# Fitting an antibody to a phage tail fiber protein

How does an antibody grip a surface made mostly of loops, where small polar residues and exposed backbone mingle with acids and scattered hydrophobic side chains? Covering the greasy spots can mean burying polar groups, which then need hydrogen-bond partners. That is the problem at this site on a phage tail fiber protein from Bosea sp. Root670.

Target sequence: MANLTSYARKKLGDHLVGHAAWTMPSPVYLALFTADPGLSGSFAAEVAGGDYARVNISAALSDADPTSGLIVNSTIITFPTPSASWGVVSHVGLCDAAAAGNLLTRQPLSVARLISSGDPFMLLEGQIQFSFA

Starting antibody Fv: VH: EVQLQESGPSLVKPSQTLSLTCSVTGDSVTRFKWSWIRKFPGNKLEYMGYIVSRRGNDYHPSLKSRISITRDTSKNQYYLQLNSVTTEDTATYYCARSYNGYWGQGTSVTVSS VL: DIVLTQSPATLSVTPGDSVSLSCRASQSVYFALHWYQQKSHESPRLLIKYADQLMSGIPSRFSGSGSGTDFTLSINSVETEDFGMYFCQQNLQPPSTFGGGTKLEIK

The predicted pose of the binder on its target:
Amino acid sequence: MANLTSYARKKLGDHLVGHAAWTMPSPVYLALFTADPGLSGSFAAEVAGGDYARVNISAALSDADPTSGLIVNSTIITFPTPSASWGVVSHVGLCDAAAAGNLLTRQPLSVARLISSGDPFMLLEGQIQFSFA
Amino acid sequence: EVQLQESGPSLVKPSQTLSLTCSVTGDSVTRFKWSWIRKFPGNKLEYMGYIVSRRGNDYHPSLKSRISITRDTSKNQYYLQLNSVTTEDTATYYCARSYNGYWGQGTSVTVSS
Amino acid sequence: DIVLTQSPATLSVTPGDSVSLSCRASQSVYFALHWYQQKSHESPRLLIKYADQLMSGIPSRFSGSGSGTDFTLSINSVETEDFGMYFCQQNLQPPSTFGGGTKLEIK
């Protein structure tokens, strides 16, 4: 359950033990952060302004591998072109809504990246993975 | 080693449905992106579409009304259906895992009455 | 759709020559440009992914360069096994598209 937020841990836990059903998030979105959103799933460090928007990645994600449970992005994920600096993006997270909503998972980028005006930000095939061990 | 093999008819009559199967060994069709690509006479390649997941299909806009790409994870196969074919659908059809460039051998399909 | 224009359409060379094949995109594809080789009666073979990443098992005489709209595949000292068709492909924006190809043939 690494990378899951408190919200996702509770929803998944209650569902797995048969106490409360959890409705599948659909669609799911990828959000960018300038700091770790933490276990609480805070949006305080989410990128804002500069034409930033979360990206619907539901169609980009593989199904879970039947043995390892691994999920990867099997298509390139491209964010809108920034019209102003988005700052140094260090983390990404999976959300259940295009705005607001709940953060489900968070993870660091392998290398934090300064995203300047006019610099497209994209994640190549395989660069985002979800595993639940 | 990942291997892909196309199978299906080599001759289809106009207005019928072309159905092809891609058999995959060395990987699971639940992983990555699984594509159908065709090569027309004259060496023109067209990316027809792909399947990524239960929620992830995409099709070339010109084919969207008559194409379907599906999979059967228990058989580790994925499929192409192309409805209402015409002679313009005559091509060599390839299945492919675009990530790392694994392609089948290709199967030649002629559409003619 | 993003159009990929390959030039020249045909390139006639003698083994040992060094050559460059061009692919130009109608709009930026950043680094999402890939090169394939297809010999007669064979399936396409991925040579280079993401503009300049040489695939395992591909001879080092092949190299790729470029970003944005202008891309080049270079073959240093062409060998007889290199003759055939070369295609570029972009996978940044659906639908994924291919160039019209460059035929590399013996002079």
């Amino acid at each position: 359950m690494a990378n899951l937020t408190s919200y996702a841990r509770k929803k998944l836990g209650d569902h797995l033990v048969g106490h409360a059903a959890w409705t599948m998030p659909s669609p799911v979105y990828l959000a960018l952060f300038t700091a770790d959103p933490g276990l609480s799933g805070s949006f305080a460090a989410e990128v804002a302004g500069g034409d930033y928007a979360r990206v619907n990645i539901s169609a980009a994600l593989s199904d879970a591998d039947p043995t390892s449970g691994l999920i990867v992005n099997s298509t390139i994920i491209t964010f809108p072109t920034p019209s102003a600096s988005w700052g140094v993006v260090s983390h990404v997270g999976l959300c259940d809504a295009a705005a607001a909503g709940n953060l489900l998972t968070r993870q660091p980028l392998s290398v934090a990246r300064l995203i300047s005006s006019g610099d497209p930000f994209m994640l190549l095939e395989g660069q985002i993975q979800f595993s639940f061990a | 080693e990942v291997q892909l093999q196309e199978s299906g008819p080599s001759l289809v009559k106009p207005s019928q449905t072309l159905s092809l199967t891609c058999s995959v060994t060395g990987d699971s069709v639940t992983r990555f992106k699984w594509s159908w690509i065709r090569k027309f006479p004259g060496n023109k390649l067209e990316y027809m579409g792909y399947i990524v997941s239960r929620r992830g299909n995409d099709y070339h806009p010109s084919l969207k009304s008559r194409i379907s790409i599906t999979r059967d994870t228990s058989k580790n196969q994925y499929y192409l259906q192309l409805n209402s074919v015409t002679t313009e659908d005559t091509a060599t059809y390839y299945c492919a895992r675009s990530y790392n460039g694994y392609w089948g051998q290709g199967t030649s399909v002629t559409v003619s009455s | 759709d993003i159009v990929l224009t390959q030039s020249p359409a045909t390139l006639s060379v003698t083994p040992g020559d060094s050559v460059s094949l061009s692919c130009r995109a109608s709009q930026s594809v950043y680094f999402a440009l890939h090169w394939y080789q297809q010999k007669s009666h064979e399936s396409p073979r991925l040579l280079i992914k993401y503009a300049d990443q040489l695939m395992s098992g591909i001879p080092s005489r092949f190299s790729g360069s470029g970003s944005g709209t202008d891309f080049t595949l270079s073959i240093n000292s062409v060998e007889t096994e290199d003759f055939g068709m070369y295609f570029c492909q972009q996978n940044l924006q659906p639908p994924s598209t291919f160039g019209g190809g460059t035929k590399l043939e013996i002079k």

All structures and effects here come from a structural model: they are plausible predictions, untested by experiment. Numbering runs sequentially along each chain. Antibody residues are marked heavy-chain or light-chain, and the rest belong to the target. Each mutant is compared with the parent, the best design so far.

1. What do heavy-chain Val52Leu + light-chain Phe31Ile do? They are predicted to stabilize the complex, and this mutant becomes the parent. Heavy-chain Val52 rested against the target's Ser74, while the longer leucine also reaches Ala60, Leu61 and Ser62. Light-chain Ile31 finds Leu124, where phenylalanine had no steady contact. Better packing at either position may outweigh the loss of heavy-chain Lys33's salt bridge to Glu125; that lysine now hydrogen-bonds to Thr75.

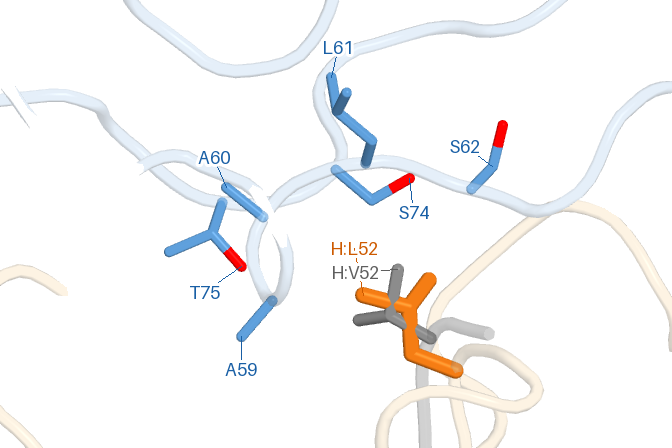
Heavy-chain Val52Leu beside the target's Ala60, Leu61, Ser62 and Ser74, with the old side chain gray, the new one orange and target residues blue. Throughout, dashed lines are the polar contacts of just the one model drawn; a bond that most other predictions lack is treated as absent in the text.

2. How do heavy-chain Tyr50Ile + Arg55Leu + light-chain Tyr30Phe fare? The model predicts strong destabilization, so the parent stays. Heavy-chain Tyr50 only grazed Thr75, heavy-chain Arg55 brushed Met24 and Ser58, and light-chain Tyr30 lay against Pro120 and Met122. Every mutation removes a polar group, but the mutant cannot be placed reliably on the target, leaving the cause unclear.

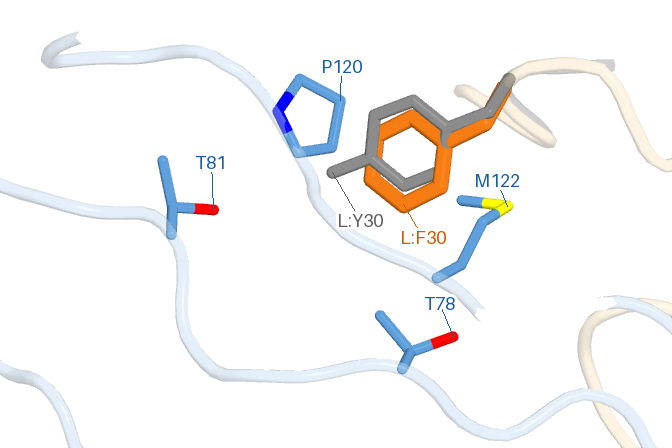
Light-chain Tyr30Phe with the target's Thr78, Thr81, Pro120 and Met122.

3. What about heavy-chain Lys33Thr + light-chain Tyr30Phe? This pair is predicted to destabilize the complex and is dropped. Light-chain Phe30 keeps the contacts with Pro120 and Met122, so suspicion falls on heavy-chain Thr33. Lysine packed against Ser74 and Thr75 and hydrogen-bonded to the latter, whereas threonine seems too short to do more than skim them.

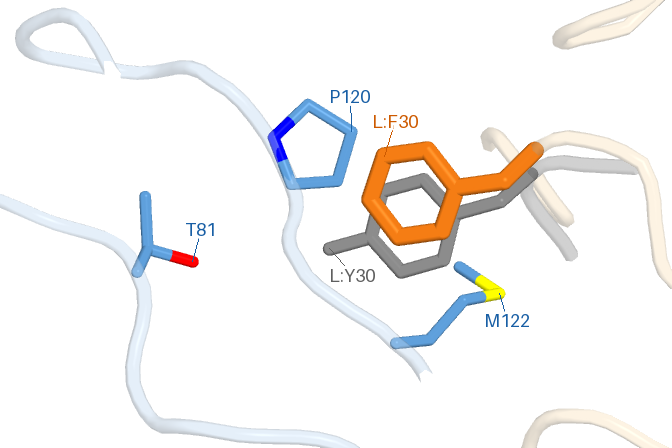
Light-chain Tyr30Phe near the target's Thr81, Pro120 and Met122.

4. What follows from light-chain Pro94Trp + Pro95Leu? A more stable complex is predicted, and both mutations carry forward. Neither proline made steady contact, and light-chain Leu95 makes none either. Light-chain Trp94, however, covers Ala59, Ala60 and Thr75 and hydrogen-bonds to the backbone of Ile76. Tryptophan offers a broad face and an NH donor, which probably suits these small residues, though replacing the prolines may also reshape the loop.

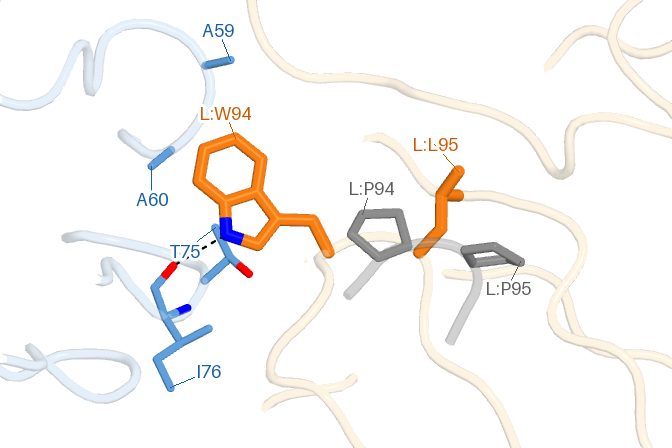
Light-chain Pro94Trp + Pro95Leu with the target's Ala59, Ala60, Thr75 and Ile76.

5. What happens with heavy-chain Leu52Val + light-chain Trp94Leu? Predicted stability falls, and the parent is kept. Heavy-chain Leu52 touched Ala60, Ser74 and Thr75, but valine retains only Thr75. Light-chain Leu94 also holds only Thr75, giving up the alanines and the bond to Ile76. Heavy-chain Ser53 loses its hydrogen bond to the Leu61 backbone too. Both smaller side chains appear to underfill this region.

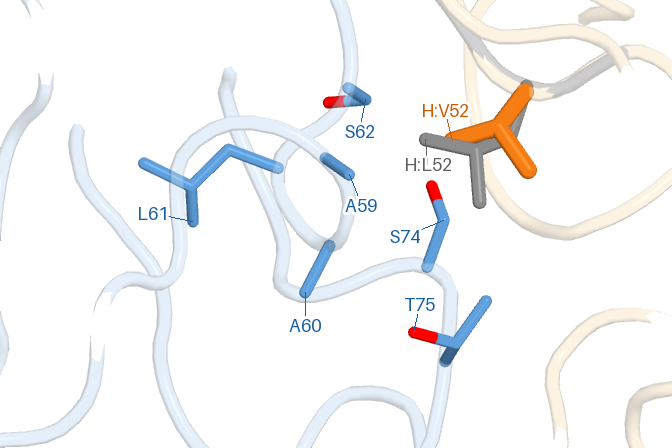
Heavy-chain Leu52Val beside the target's Ala60, Ser74 and Thr75.

6. How does the complex respond to heavy-chain Leu52Tyr + Tyr99Phe + light-chain Asn91Lys? It is predicted to be destabilized, and the mutant is set aside. Heavy-chain Tyr52 trades leucine's packing for contact with Ala59 and hydrogen bonds to Ser74 and the Ala59 and Leu61 backbone. Heavy-chain Phe99 adds Val72 and Gly126 to its Glu125 contact, and light-chain Lys91 forms a salt bridge with Glu125. These gains do not explain the result. Perhaps they cost too much, since heavy-chain Phe32 and Ser53 lose their bonds to Ser74 and Leu61.

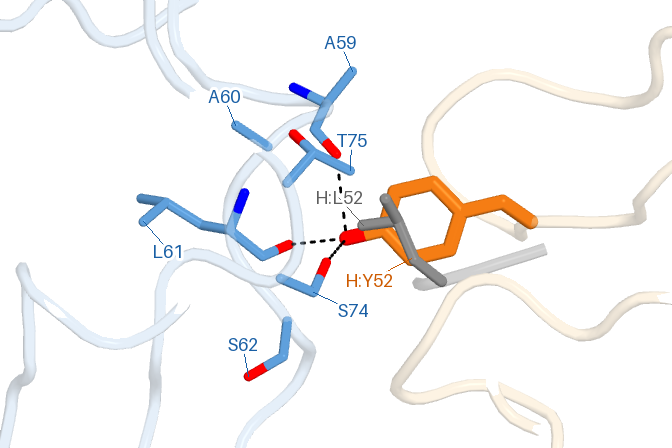
Heavy-chain Leu52Tyr among the target's Ala59, Ala60, Leu61 and Ser74.

7. What comes of heavy-chain Phe32Ser + Gly56Ile? They are predicted to destabilize the complex severely, and neither is kept. Heavy-chain Phe32 bonded to Ser74 through its backbone, and heavy-chain Gly56 sat at the edge of Ala59. The mutant has no trustworthy modelled arrangement. Removing a ring or replacing a flexible glycine could distort the loops, but that is conjecture.

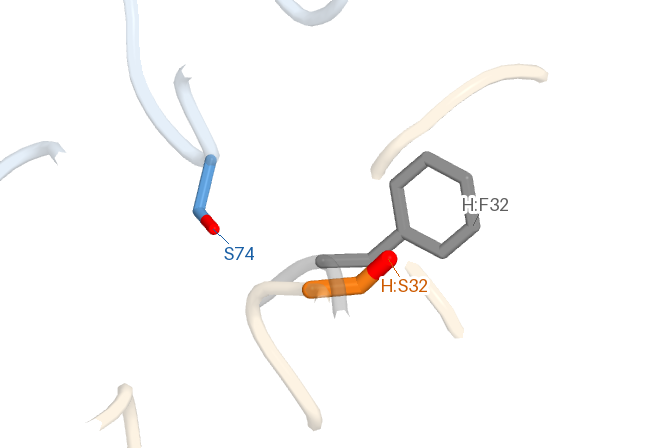
Heavy-chain Phe32Ser next to the target's Ser74.

8. Where do heavy-chain Ser28Asn + Thr30Asp lead? To a complex predicted to be less stable, so the parent stands. Heavy-chain Asn28 settles against Pro66, which serine only brushed. Heavy-chain Thr30 had packed on that proline, and its replacement puts a negative charge near the target's Asp63. Repulsion is the likely problem.

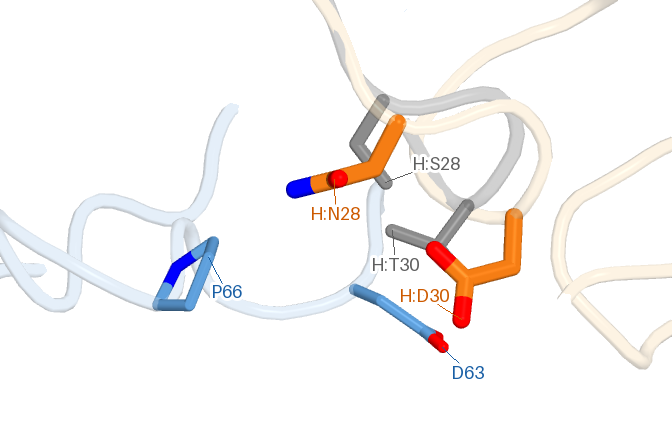
Heavy-chain Ser28Asn + Thr30Asp near the target's Asp63 and Pro66, with the old binder laid onto the new pose.

9. What is the effect of heavy-chain Phe32Ile + Ser53Ala? Destabilization is predicted, and the parent is unchanged. Heavy-chain Ile32 packs against Ser62 and Ser74 in place of the earlier backbone bond to Ser74. Heavy-chain Ala53 still touches Ser62 but has no hydroxyl to offer the Leu61 backbone, and heavy-chain Leu52 slips off Ala60 and Ser74. The lost hydrogen bonds may have held these loops in position.

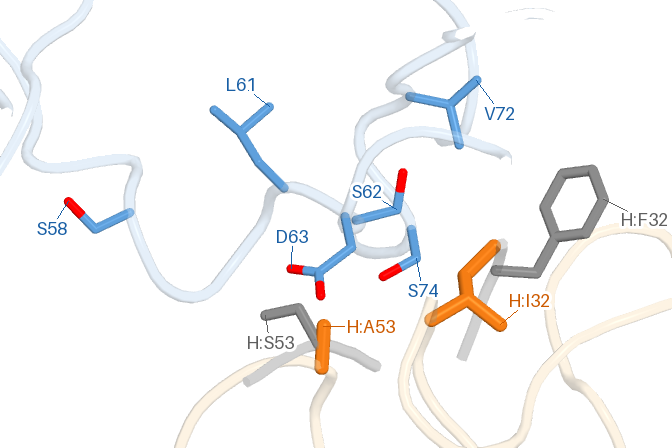
Heavy-chain Phe32Ile + Ser53Ala with the target's Leu61, Ser62 and Ser74.

10. How do heavy-chain Arg31Phe + light-chain Leu92Tyr compare? They are predicted to stabilize the complex and give the next parent. Heavy-chain Arg31 had a salt bridge with Asp65, whereas phenylalanine lies across Ser62, Asp65, Leu70 and Val72. Light-chain Tyr92 keeps leucine's contact with Thr78 and extends to Met122. Together, the newly covered hydrophobic surfaces seem worth more than the salt bridge.

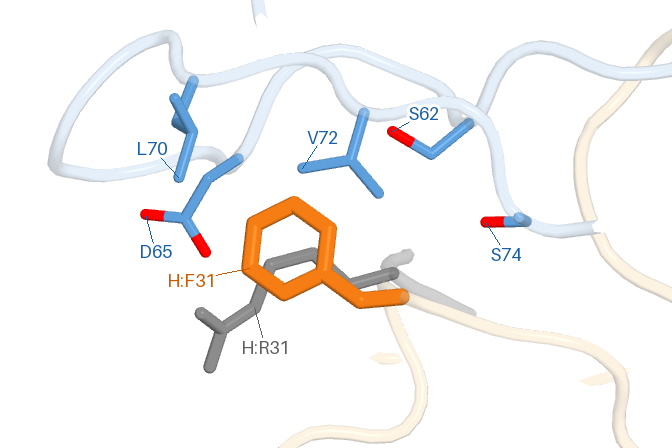
Heavy-chain Arg31Phe with the target's Ser62, Asp65, Leu70 and Val72.

11. And heavy-chain Phe31Lys + light-chain Trp94Leu? Predicted stability drops sharply, and both are discarded. Heavy-chain Lys31 only skims the patch that phenylalanine covered and forms no salt bridge with Asp65. Light-chain Leu94 again retreats to Thr75, and heavy-chain Ser53 loses its bond to Leu61. Weakening both packing sites at once may explain the size of the loss.

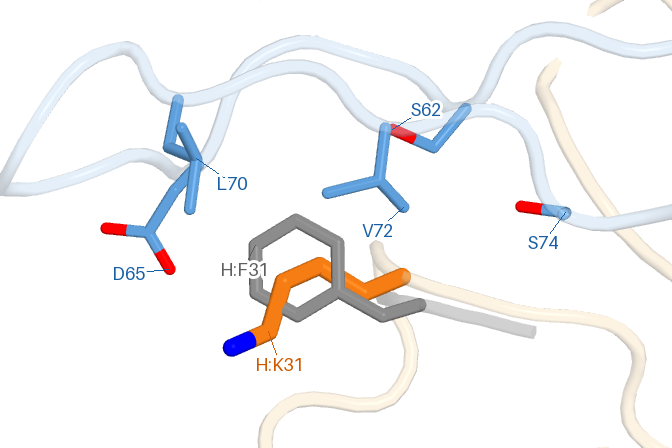
Heavy-chain Phe31Lys near the target's Ser62, Asp65, Leu70 and Val72.

12. What do light-chain Asn91Glu + Tyr92Asn bring? They are predicted to destabilize the complex, so the parent remains. Light-chain Asn91 was hydrogen-bonded to Glu125, but glutamate merely grazes Ile76 and is probably a poor neighbor for that acid. Light-chain Asn92 hydrogen-bonds to Thr78 yet abandons Met122. New contacts from heavy-chain Tyr99 to Thr75 and Ile76 apparently do not compensate.

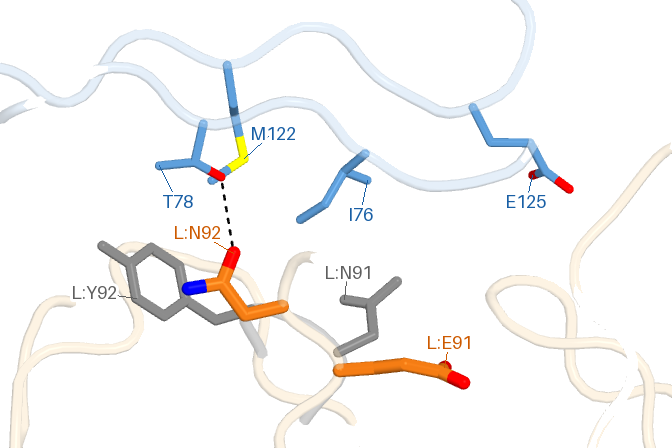
Light-chain Asn91Glu + Tyr92Asn with the target's Ile76, Thr78, Met122 and Glu125.

13. How do heavy-chain Phe31Leu + light-chain Trp94Thr turn out? The model expects them to destabilize the complex, and the parent is retained. Heavy-chain Leu31 keeps Asp65 and Leu70, loses Ser62 and Val72, and gains a backbone bond to Ser74. Light-chain Thr94 hydrogen-bonds to Thr75 but reaches neither the alanines nor the Ile76 backbone. Every mutant that replaces this tryptophan fares worse, suggesting that it matters, although it never changes alone.

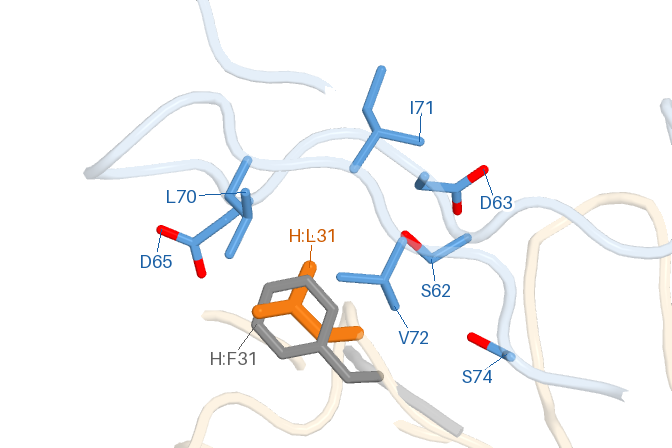
Heavy-chain Phe31Leu with the target's Asp65, Leu70, Val72 and Ser74.

14. What results from heavy-chain Phe31Leu + Trp34Asn + light-chain Asn91Val? This set is predicted to stabilize the complex and is adopted. With light-chain Trp94 present, heavy-chain Leu31 packs against Asp65, Leu70 and Val72 and bonds to Ser74 through its backbone. Light-chain Val91 only brushes Ile76 and gives up the bond to Glu125, which heavy-chain Ser98 now supplies. Heavy-chain position 34 makes no steady contact before or after, so its role is unexplained, and no single mutation can take the credit.

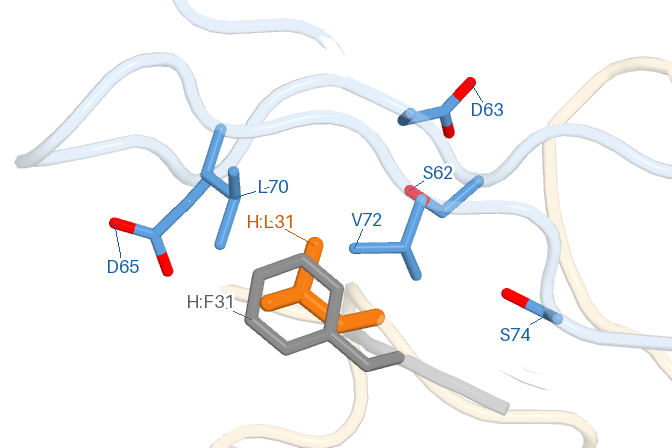
Heavy-chain Phe31Leu beside the target's Asp65, Leu70, Val72 and Ser74.

Mutant 14 is the best design overall, with a confidently modelled interface and a complex predicted to be far more stable than the starting one. It carries heavy-chain Arg31Leu + Trp34Asn + Val52Leu and light-chain Phe31Ile + Asn91Val + Leu92Tyr + Pro94Trp + Pro95Leu.

Final antibody: VH: EVQLQESGPSLVKPSQTLSLTCSVTGDSVTLFKNSWIRKFPGNKLEYMGYILSRRGNDYHPSLKSRISITRDTSKNQYYLQLNSVTTEDTATYYCARSYNGYWGQGTSVTVSS VL: DIVLTQSPATLSVTPGDSVSLSCRASQSVYIALHWYQQKSHESPRLLIKYADQLMSGIPSRFSGSGSGTDFTLSINSVETEDFGMYFCQQVYQWLSTFGGGTKLEIK

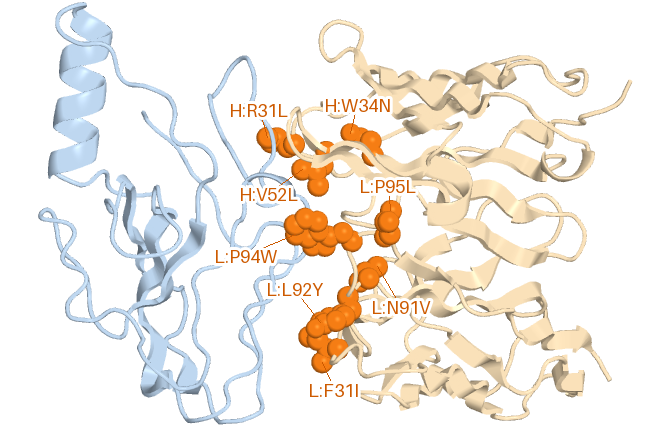
The whole final complex, with the target pale blue, the binder pale orange and side chains that differ from the start as orange spheres.

So what does this target want? The predictions favor well-fitted hydrophobic packing. Light-chain Trp94 covers Ala59 and Ala60 while bonding to the Ile76 backbone, and heavy-chain Leu52 fits against Ala60, Ser74 and Thr75. Leucine or phenylalanine at heavy-chain 31 suits Leu70 and Val72, and aromatic rings at light-chain 30 and 92 suit Met122.

Around that packing, the favored designs keep polar partners: heavy-chain Lys33 for Thr75, heavy-chain Ser53 for the Leu61 backbone, heavy-chain Arg54 and Arg71 for Asp63, and a hydrogen-bond donor for Glu125. The predictions argue against placing acids near Asp63 or Glu125, shrinking heavy-chain 33 or 52 or light-chain 94, and trading snug packing for extra polar bonds. They also suggest caution around heavy-chain Phe32, Tyr50, Arg55 and Gly56. Since the mutations always come in groups, each single-position preference remains an inference.